# Designing a minibinder for a DUF1963 protein

The target is the DUF1963 domain-containing protein from Microbacterium.

Target sequence: MSPNPVYAIPWTVARDGPHPVLRNSSDEPLAYVRTVLANPAAGPPVGEPWGLVLPGDEIDLCLCDLDADNVTVNVAWQPLGTDAELVWQFVP

Starting binder: LPTLIIDSNGEVLIDLKGASKKQRELFDRFVEVYAIAHTPEGRKLFKKIIKELRDNGVEVIFLNN

In silico complex, binder last:
Amino acid sequence: MSPNPVYAIPWTVARDGPHPVLRNSSDEPLAYVRTVLANPAAGPPVGEPWGLVLPGDEIDLCLCDLDADNVTVNVAWQPLGTDAELVWQFVP
Amino acid sequence: LPTLIIDSNGEVLIDLKGASKKQRELFDRFVEVYAIAHTPEGRKLFKKIIKELRDNGVEVIFLNN
Repeated sequence: MSPNPVYAIPWTVARDGPHPVLRNSSDEPLAYVRTVLANPAAGPPVGEPWGLVLPGDEIDLCLCDLDADNVTVNVAWQPLGTDAELVWQFVP
Repeated sequence: LPTLIIDSNGEVLIDLKGASKKQRELFDRFVEVYAIAHTPEGRKLFKKIIKELRDNGVEVIFLNN
């Protein structure tokens, strides 16, 4: 039987004004956090490193130069102390 | 053995244990390509990066759940 990985998504997405805000709603520190913003009309995907994101920390995603109706966001992170990188994708 | 797992919900797990510099570079490109994989051009790039990962010794698993 193939392994069936199970992990809970630690991110909560909210809006604070015009931009989505990601909060680490888990009780774990998340390392090597990065976001990749993709909008096919605006050119190549834009990556931004955030580093260590502690429980309760928030990331404010600036979509000012993008068409918000056509943006996809990848969030990549590693739970602190692991060799596992997790990727979660959402549409704001 | 470095591994890429993609579940039926589109969630991704990358096992970096023992990954070479080349394999880590390919994983980084995968993360970027995955952001656009819903588009027709992005889908072509996605198939290509999956092949490159496998050609470089990465196990790629698509889960059925």

Every structure and outcome here is a computed prediction, with no experiment behind it.

## The second strand and first helix

L13, on the binder's second strand, rests against the target's L86. Does L13G give the target a stronger partner? No, a weaker one is predicted. Glycine only grazes the target's P5, E85 and L86, and the binder's A35 loses contact with target V36. Removing the side chain probably uncovers a hydrophobic patch, and the starting binder remains the working design.

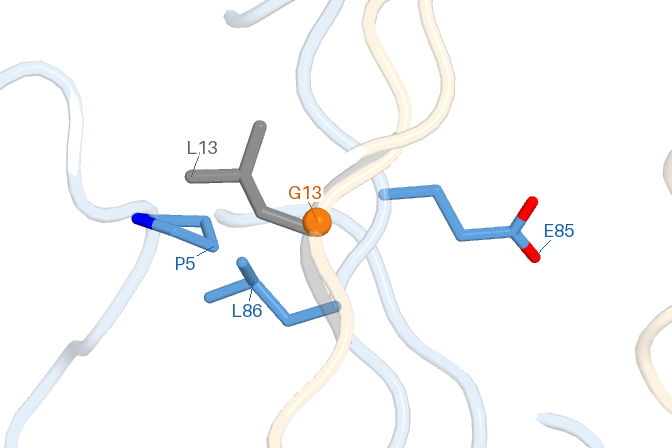
L13G beside target P5, E85 and L86, with the old side chain gray, the new one orange and target residues blue. Each close-up shows one of several predicted models, with close polar atoms joined by dashes; the text counts only contacts that most of the models share.

I36, on the binder's first helix, brushes the target's A38 and P45. Would the binder bind better or worse after I36V? Neither: predicted binding is similar. Valine makes the same faint contacts, so the lost methyl group seems to matter little. I36 stays.

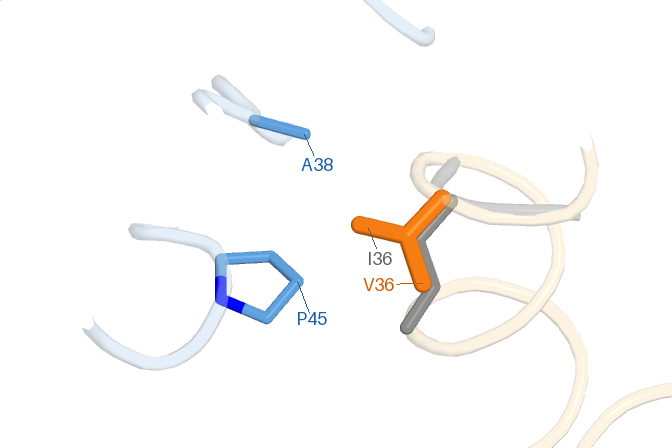
I36V near target A38 and P45.

Would L13H, again replacing the leucine against target L86, change how the binder holds on? Yes, it is expected to bind more weakly. The mutant has no reliable modelled placement, so its contacts are unknown. A polar ring may be a poor substitute on a greasy surface, and L13 stays.

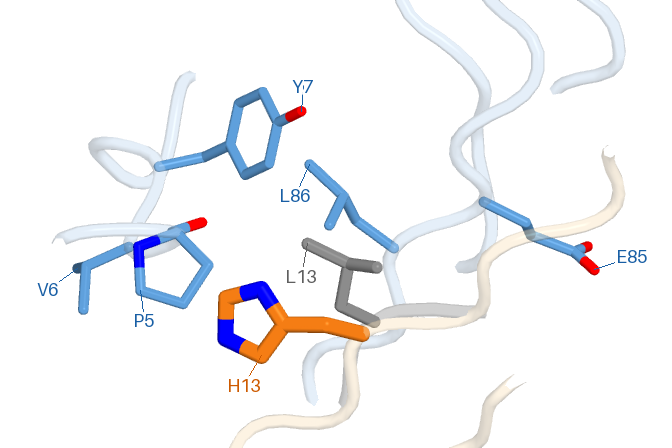
L13H amid target P5, V6, Y7, E85 and L86.

I36M lengthens the side chain that skims target A38 and P45. How does this mutant compare with the working design? Its predicted binding is comparable. Methionine settles against P45, but the added contact brings no evident benefit, and the swap is not adopted.

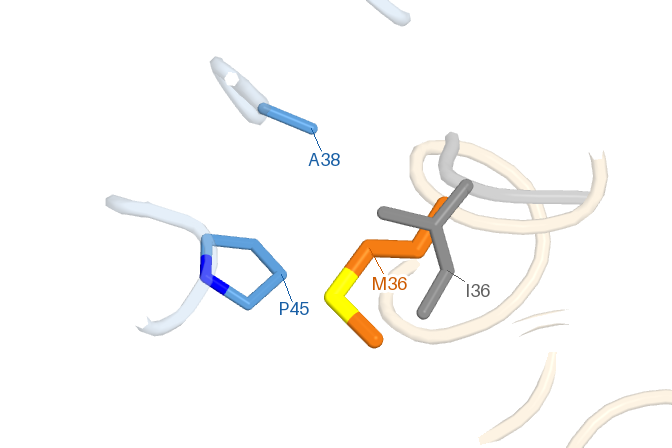
I36M near target A38 and P45.

The binder's E32, on the same helix, lies at the fringe of target V36 and P45. For E32F, keep or toss? Keep, since predicted binding improves. Phenylalanine lies against target V36, P45 and G47, although binder A35 loses its contact with V36. This nonpolar patch probably prefers an uncharged neighbor to a carboxylate. The mutant becomes the working design.

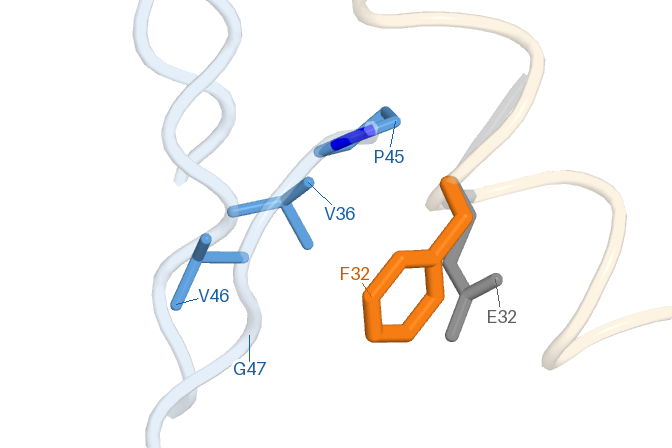
E32F with target V36, P45, V46 and G47.

The binder's helical D28 forms a salt bridge with target R34 and sits near the like-charged target E85. Does D28E disrupt the association? Yes, severely, according to the prediction. Glutamate retains the bridge and is no longer close to E85, so the contacts do not explain the loss. Its extra length may fit poorly; D28 stays.

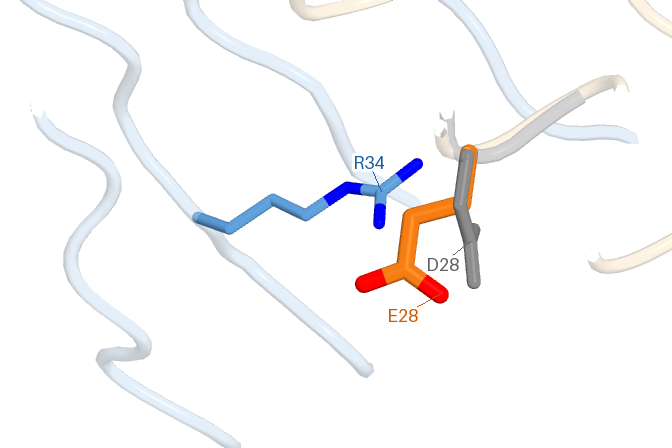
D28E beside target R34.

The binder's helical V31 leans on target R34 and hydrogen-bonds through its backbone to N74, while L63, on the third strand, touches target N4. Does V31E+L63M make a stronger partner? No, a far weaker one is predicted, and the pair is dropped. The model cannot place this mutant with confidence. Burying a charge at position 31 could be costly, but the swaps cannot be judged separately.

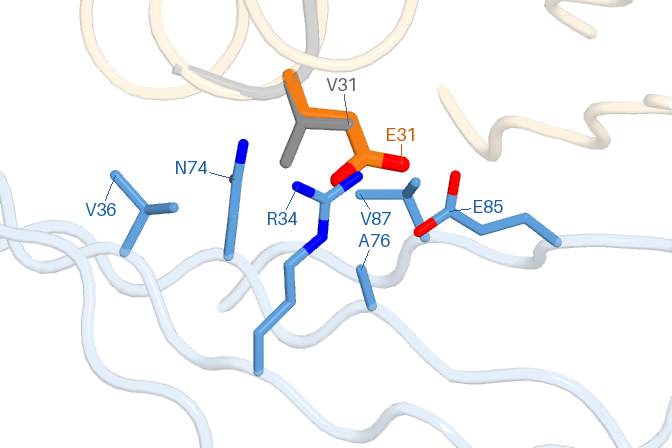
V31E, with the mutant laid onto the earlier design's pose, among target R34, V36, N74, A76, E85 and V87.

Y34, also on the binder's helix, makes a hydrogen bond from its backbone to target Q89. Would binding be better or worse after Y34W? Better, by prediction, and the swap joins the working design. Tryptophan keeps that bond with no clear new contact to explain the gain. Its broader ring may cover the target's surface more effectively.

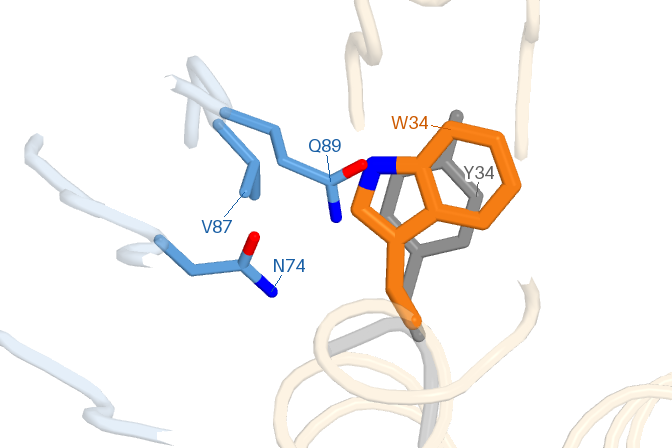
Y34W near target N74, V87 and Q89.

## The strand pairing and its surroundings

The binder's I14 pairs backbone to backbone with target E85 and also rests against that residue. Would I14F leave binding any different? Yes, it is predicted to be much weaker. The backbone bond survives, but the side-chain contact goes, as does that of binder V31 with target R34. New contacts, from binder E11 to target I9 and binder L16 to target D83 and E85, do not compensate. The ring is probably too bulky here, so I14 stays.

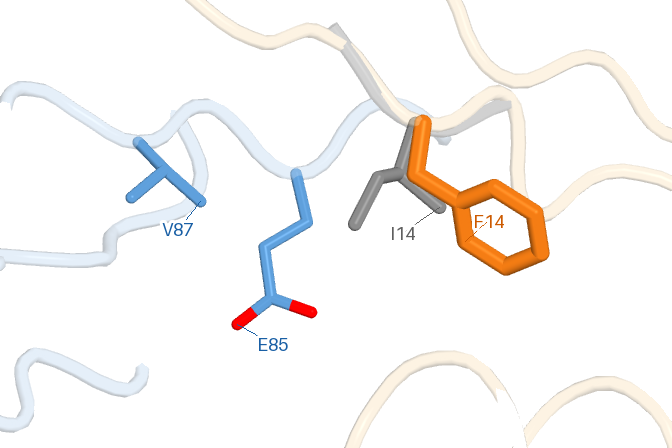
I14F beside target E85 and V87.

On the same strand, V12 hydrogen-bonds through its backbone to target Y7 and V87, and its side chain touches V87. Following V12A, how does the binder compare with the working design? It is predicted to bind better, and alanine is carried forward. The backbone bonds persist, binder G10 now pairs with target Q89, and binder E11 and V31 meet target I9 and V87 respectively. A smaller side chain may let the two proteins sit closer.

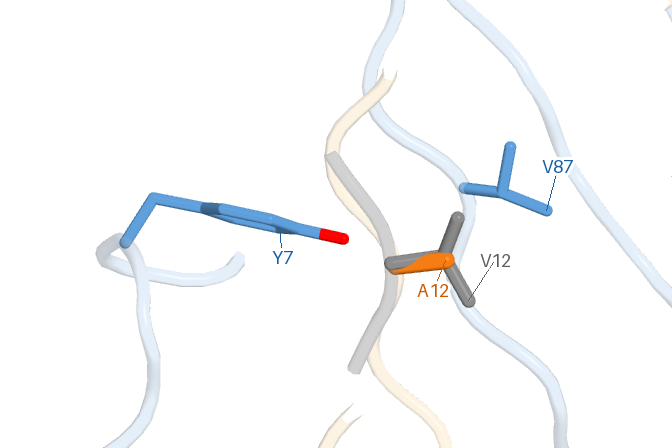
V12A with target Y7 and V87.

N65, the binder's last residue, makes only glancing contact with target P3. Is N65A one to keep or toss? Toss, as predicted binding worsens. Alanine grazes P3 just as asparagine does, so the contacts offer no explanation.

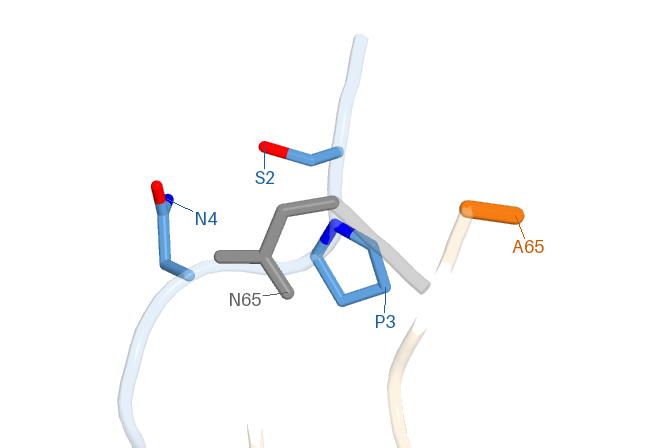
N65A near target S2, P3 and N4.

In the working design, the binder's W34 now lies against target V87 and Q89, with its backbone still bonded to Q89. Does W34F disrupt the association? Yes, and the predicted loss is large. Phenylalanine keeps the bond and the V87 contact but no longer covers Q89, and binder V31 parts from V87. With tyrosine also having fared worse, tryptophan's larger ring seems important, and it stays.

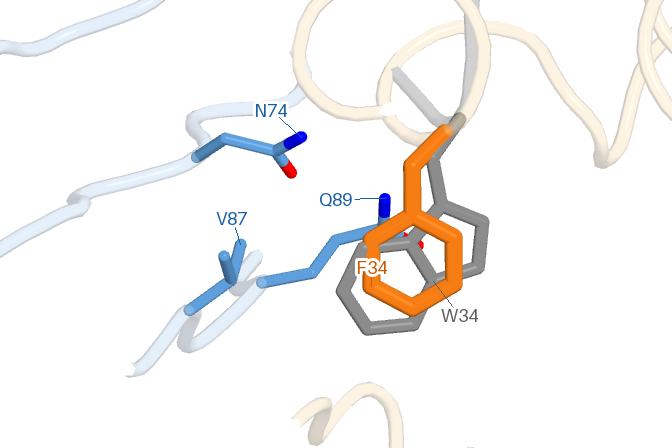
W34F near target N74, V87 and Q89.

In the loop before the binder's second strand, D7 has no steady target contact, while G10 pairs with the backbone of target Q89. Does D7V+G10S give the target a stronger partner? No, the prediction is a weaker one, so neither swap stays. Serine preserves the pairing, valine skims target N4 and Y7, and binder L16 gains contact with target E85. The loop may need glycine's flexibility, though either swap could be responsible.

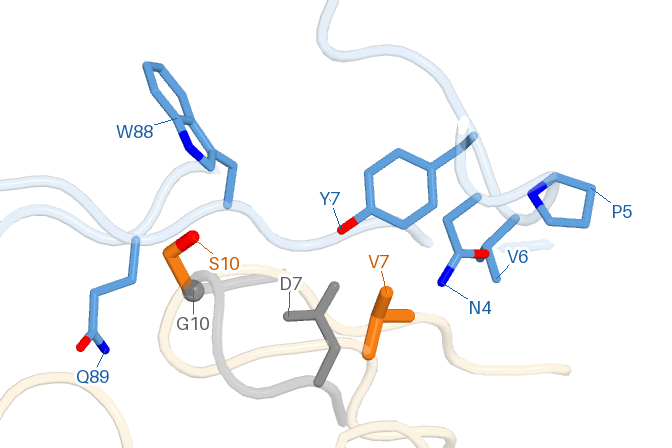
D7V+G10S with target N4, P5, V6, Y7, W88 and Q89.

On the binder's strand, L13 sits against target L86, and D15 just reaches target D83. Would L13M+D15Y bind better or worse? Worse, the model suggests, and both are set aside. Methionine spreads across target V6, Y7 and L86, while tyrosine only brushes D83. Broader contact does not guarantee improvement, and the loss cannot be assigned to either swap.

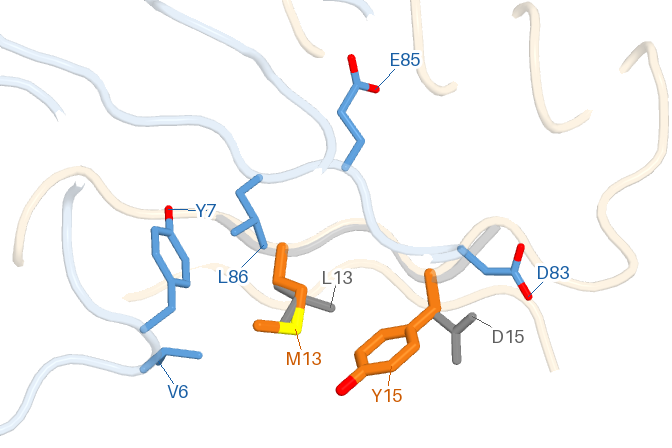
L13M+D15Y beside target V6, Y7, D83, E85 and L86.

Would G10Y alone, at the loop glycine paired with target Q89, alter binding? Yes, the mutant is expected to bind more weakly. Tyrosine keeps the backbone bond and adds side-chain contact with Q89. As with the serine mutant, the loop may favor a backbone shape that glycine adopts most easily. G10 stays.

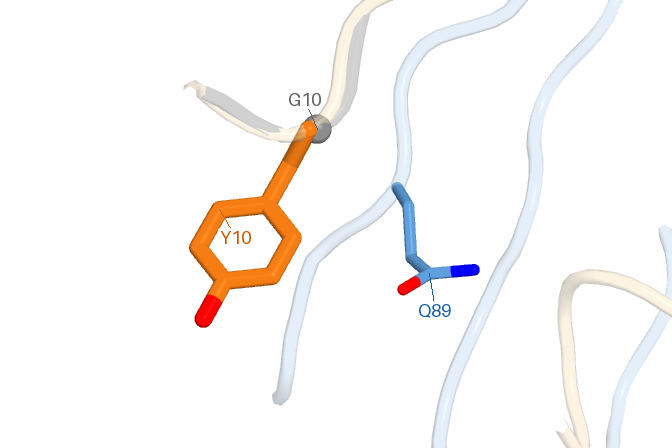
G10Y beside target Q89.

The binder's E11 lies against target Y7 and I9, while L16, just beyond the strand, pairs with the backbone of target D83. How does E11Q+L16K compare with the working design? It is predicted to bind better, and both swaps are kept. The earlier contacts remain, and glutamine adds a hydrogen bond to the backbone of Y7. Lysine rests on target E85 and forms a salt bridge with it, despite coming near the positive target R34. Either new polar interaction could account for the gain.

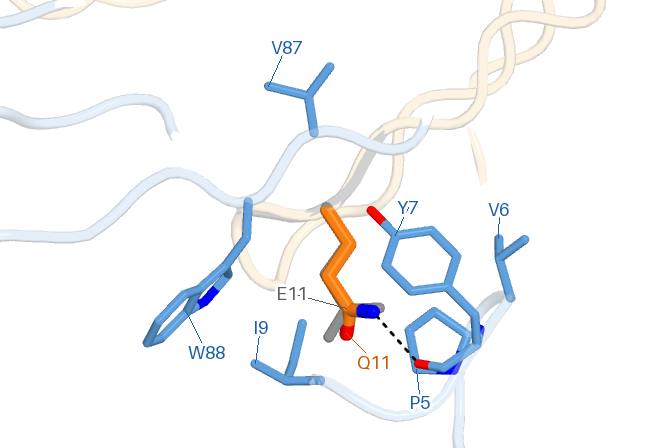
E11Q, from E11Q+L16K, among target P5, V6, Y7, I9, V87 and W88.

## The hydrophobic contacts of helix and strand

The binder's F32 covers target V36, P45 and G47. Should F32V be kept or tossed? Either would do, as predicted binding is essentially unchanged. Valine retains only the P45 contact, suggesting that the earlier gain owes more to replacing glutamate than to adding a ring. The working design keeps F32.

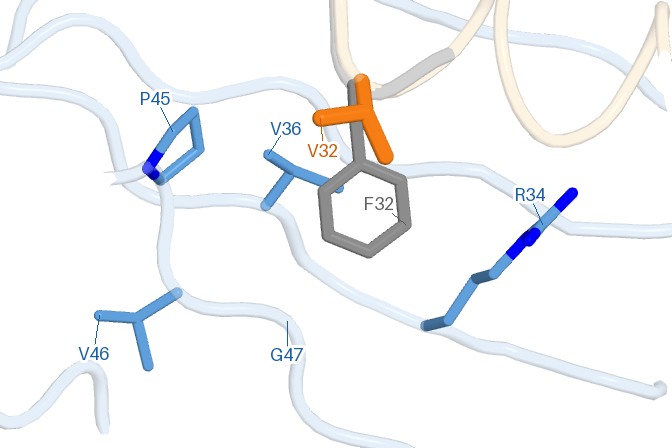
F32V with target R34, V36, P45, V46 and G47.

The binder's L13 now touches target V6 and L86, and F32 still covers target V36, P45 and G47. Does L13M+F32Y disrupt the association? No, it is predicted to be about the same, and the working design stands. Methionine touches only L86, while tyrosine matches phenylalanine's contacts. Both conservative swaps seem tolerated, which hints that D15Y caused the earlier loss, though the surrounding sequence differs.

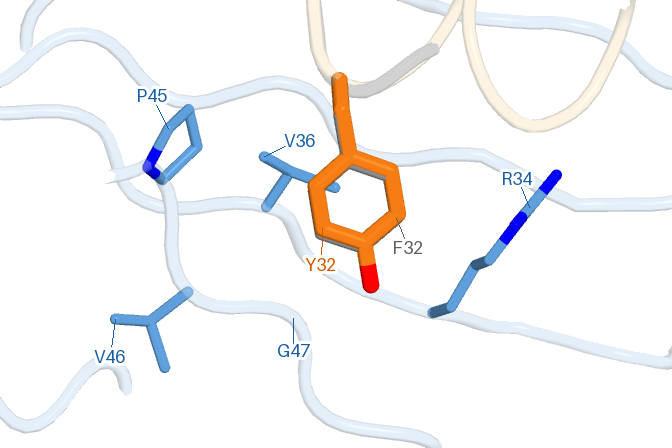
F32Y, from L13M+F32Y, with target R34, V36, P45, V46 and G47.

## The whole interface

The best design carries E11Q+V12A+L16K+E32F+Y34W. It is predicted to bind far better than the starting binder, with a confidently modelled interface.

Final binder: LPTLIIDSNGQALIDKKGASKKQRELFDRFVFVWAIAHTPEGRKLFKKIIKELRDNGVEVIFLNN

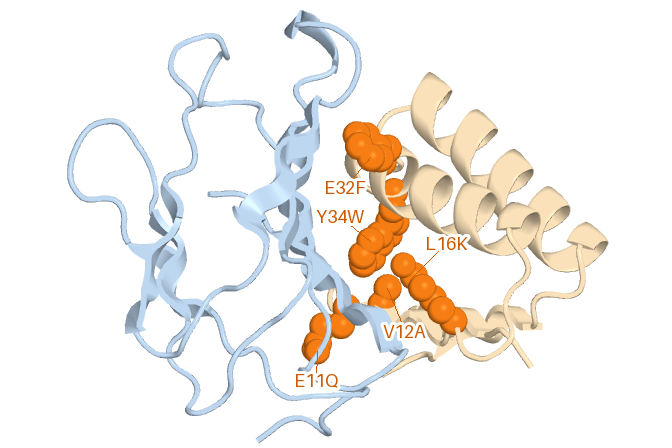
The final complex, with the target pale blue, the binder pale orange and side chains that differ from the start as orange spheres.

The predictions favor a binder whose residues 10 to 16 pair backbones with the target's D83 to Q89 stretch. Along it, they prefer glycine at 10, a small alanine at 12, a hydrophobic leucine or perhaps methionine at 13, and isoleucine at 14. Glutamine at 11 and lysine at 16 help as a pair, reaching target Y7 and E85.

On the binder's helix, they favor a short aspartate at 28 facing target R34, valine retained at 31, an uncharged side chain at 32 over target P45, and tryptophan at 34 against target V87 and Q89. Position 36 tolerates several aliphatic residues.

The predictions argue against glycine or histidine at 13, phenylalanine at 14 or 34, tyrosine at 10, glutamate at 28 or 32, and alanine at 65. Glutamate at 31 is also suspect, though it appears only alongside another swap.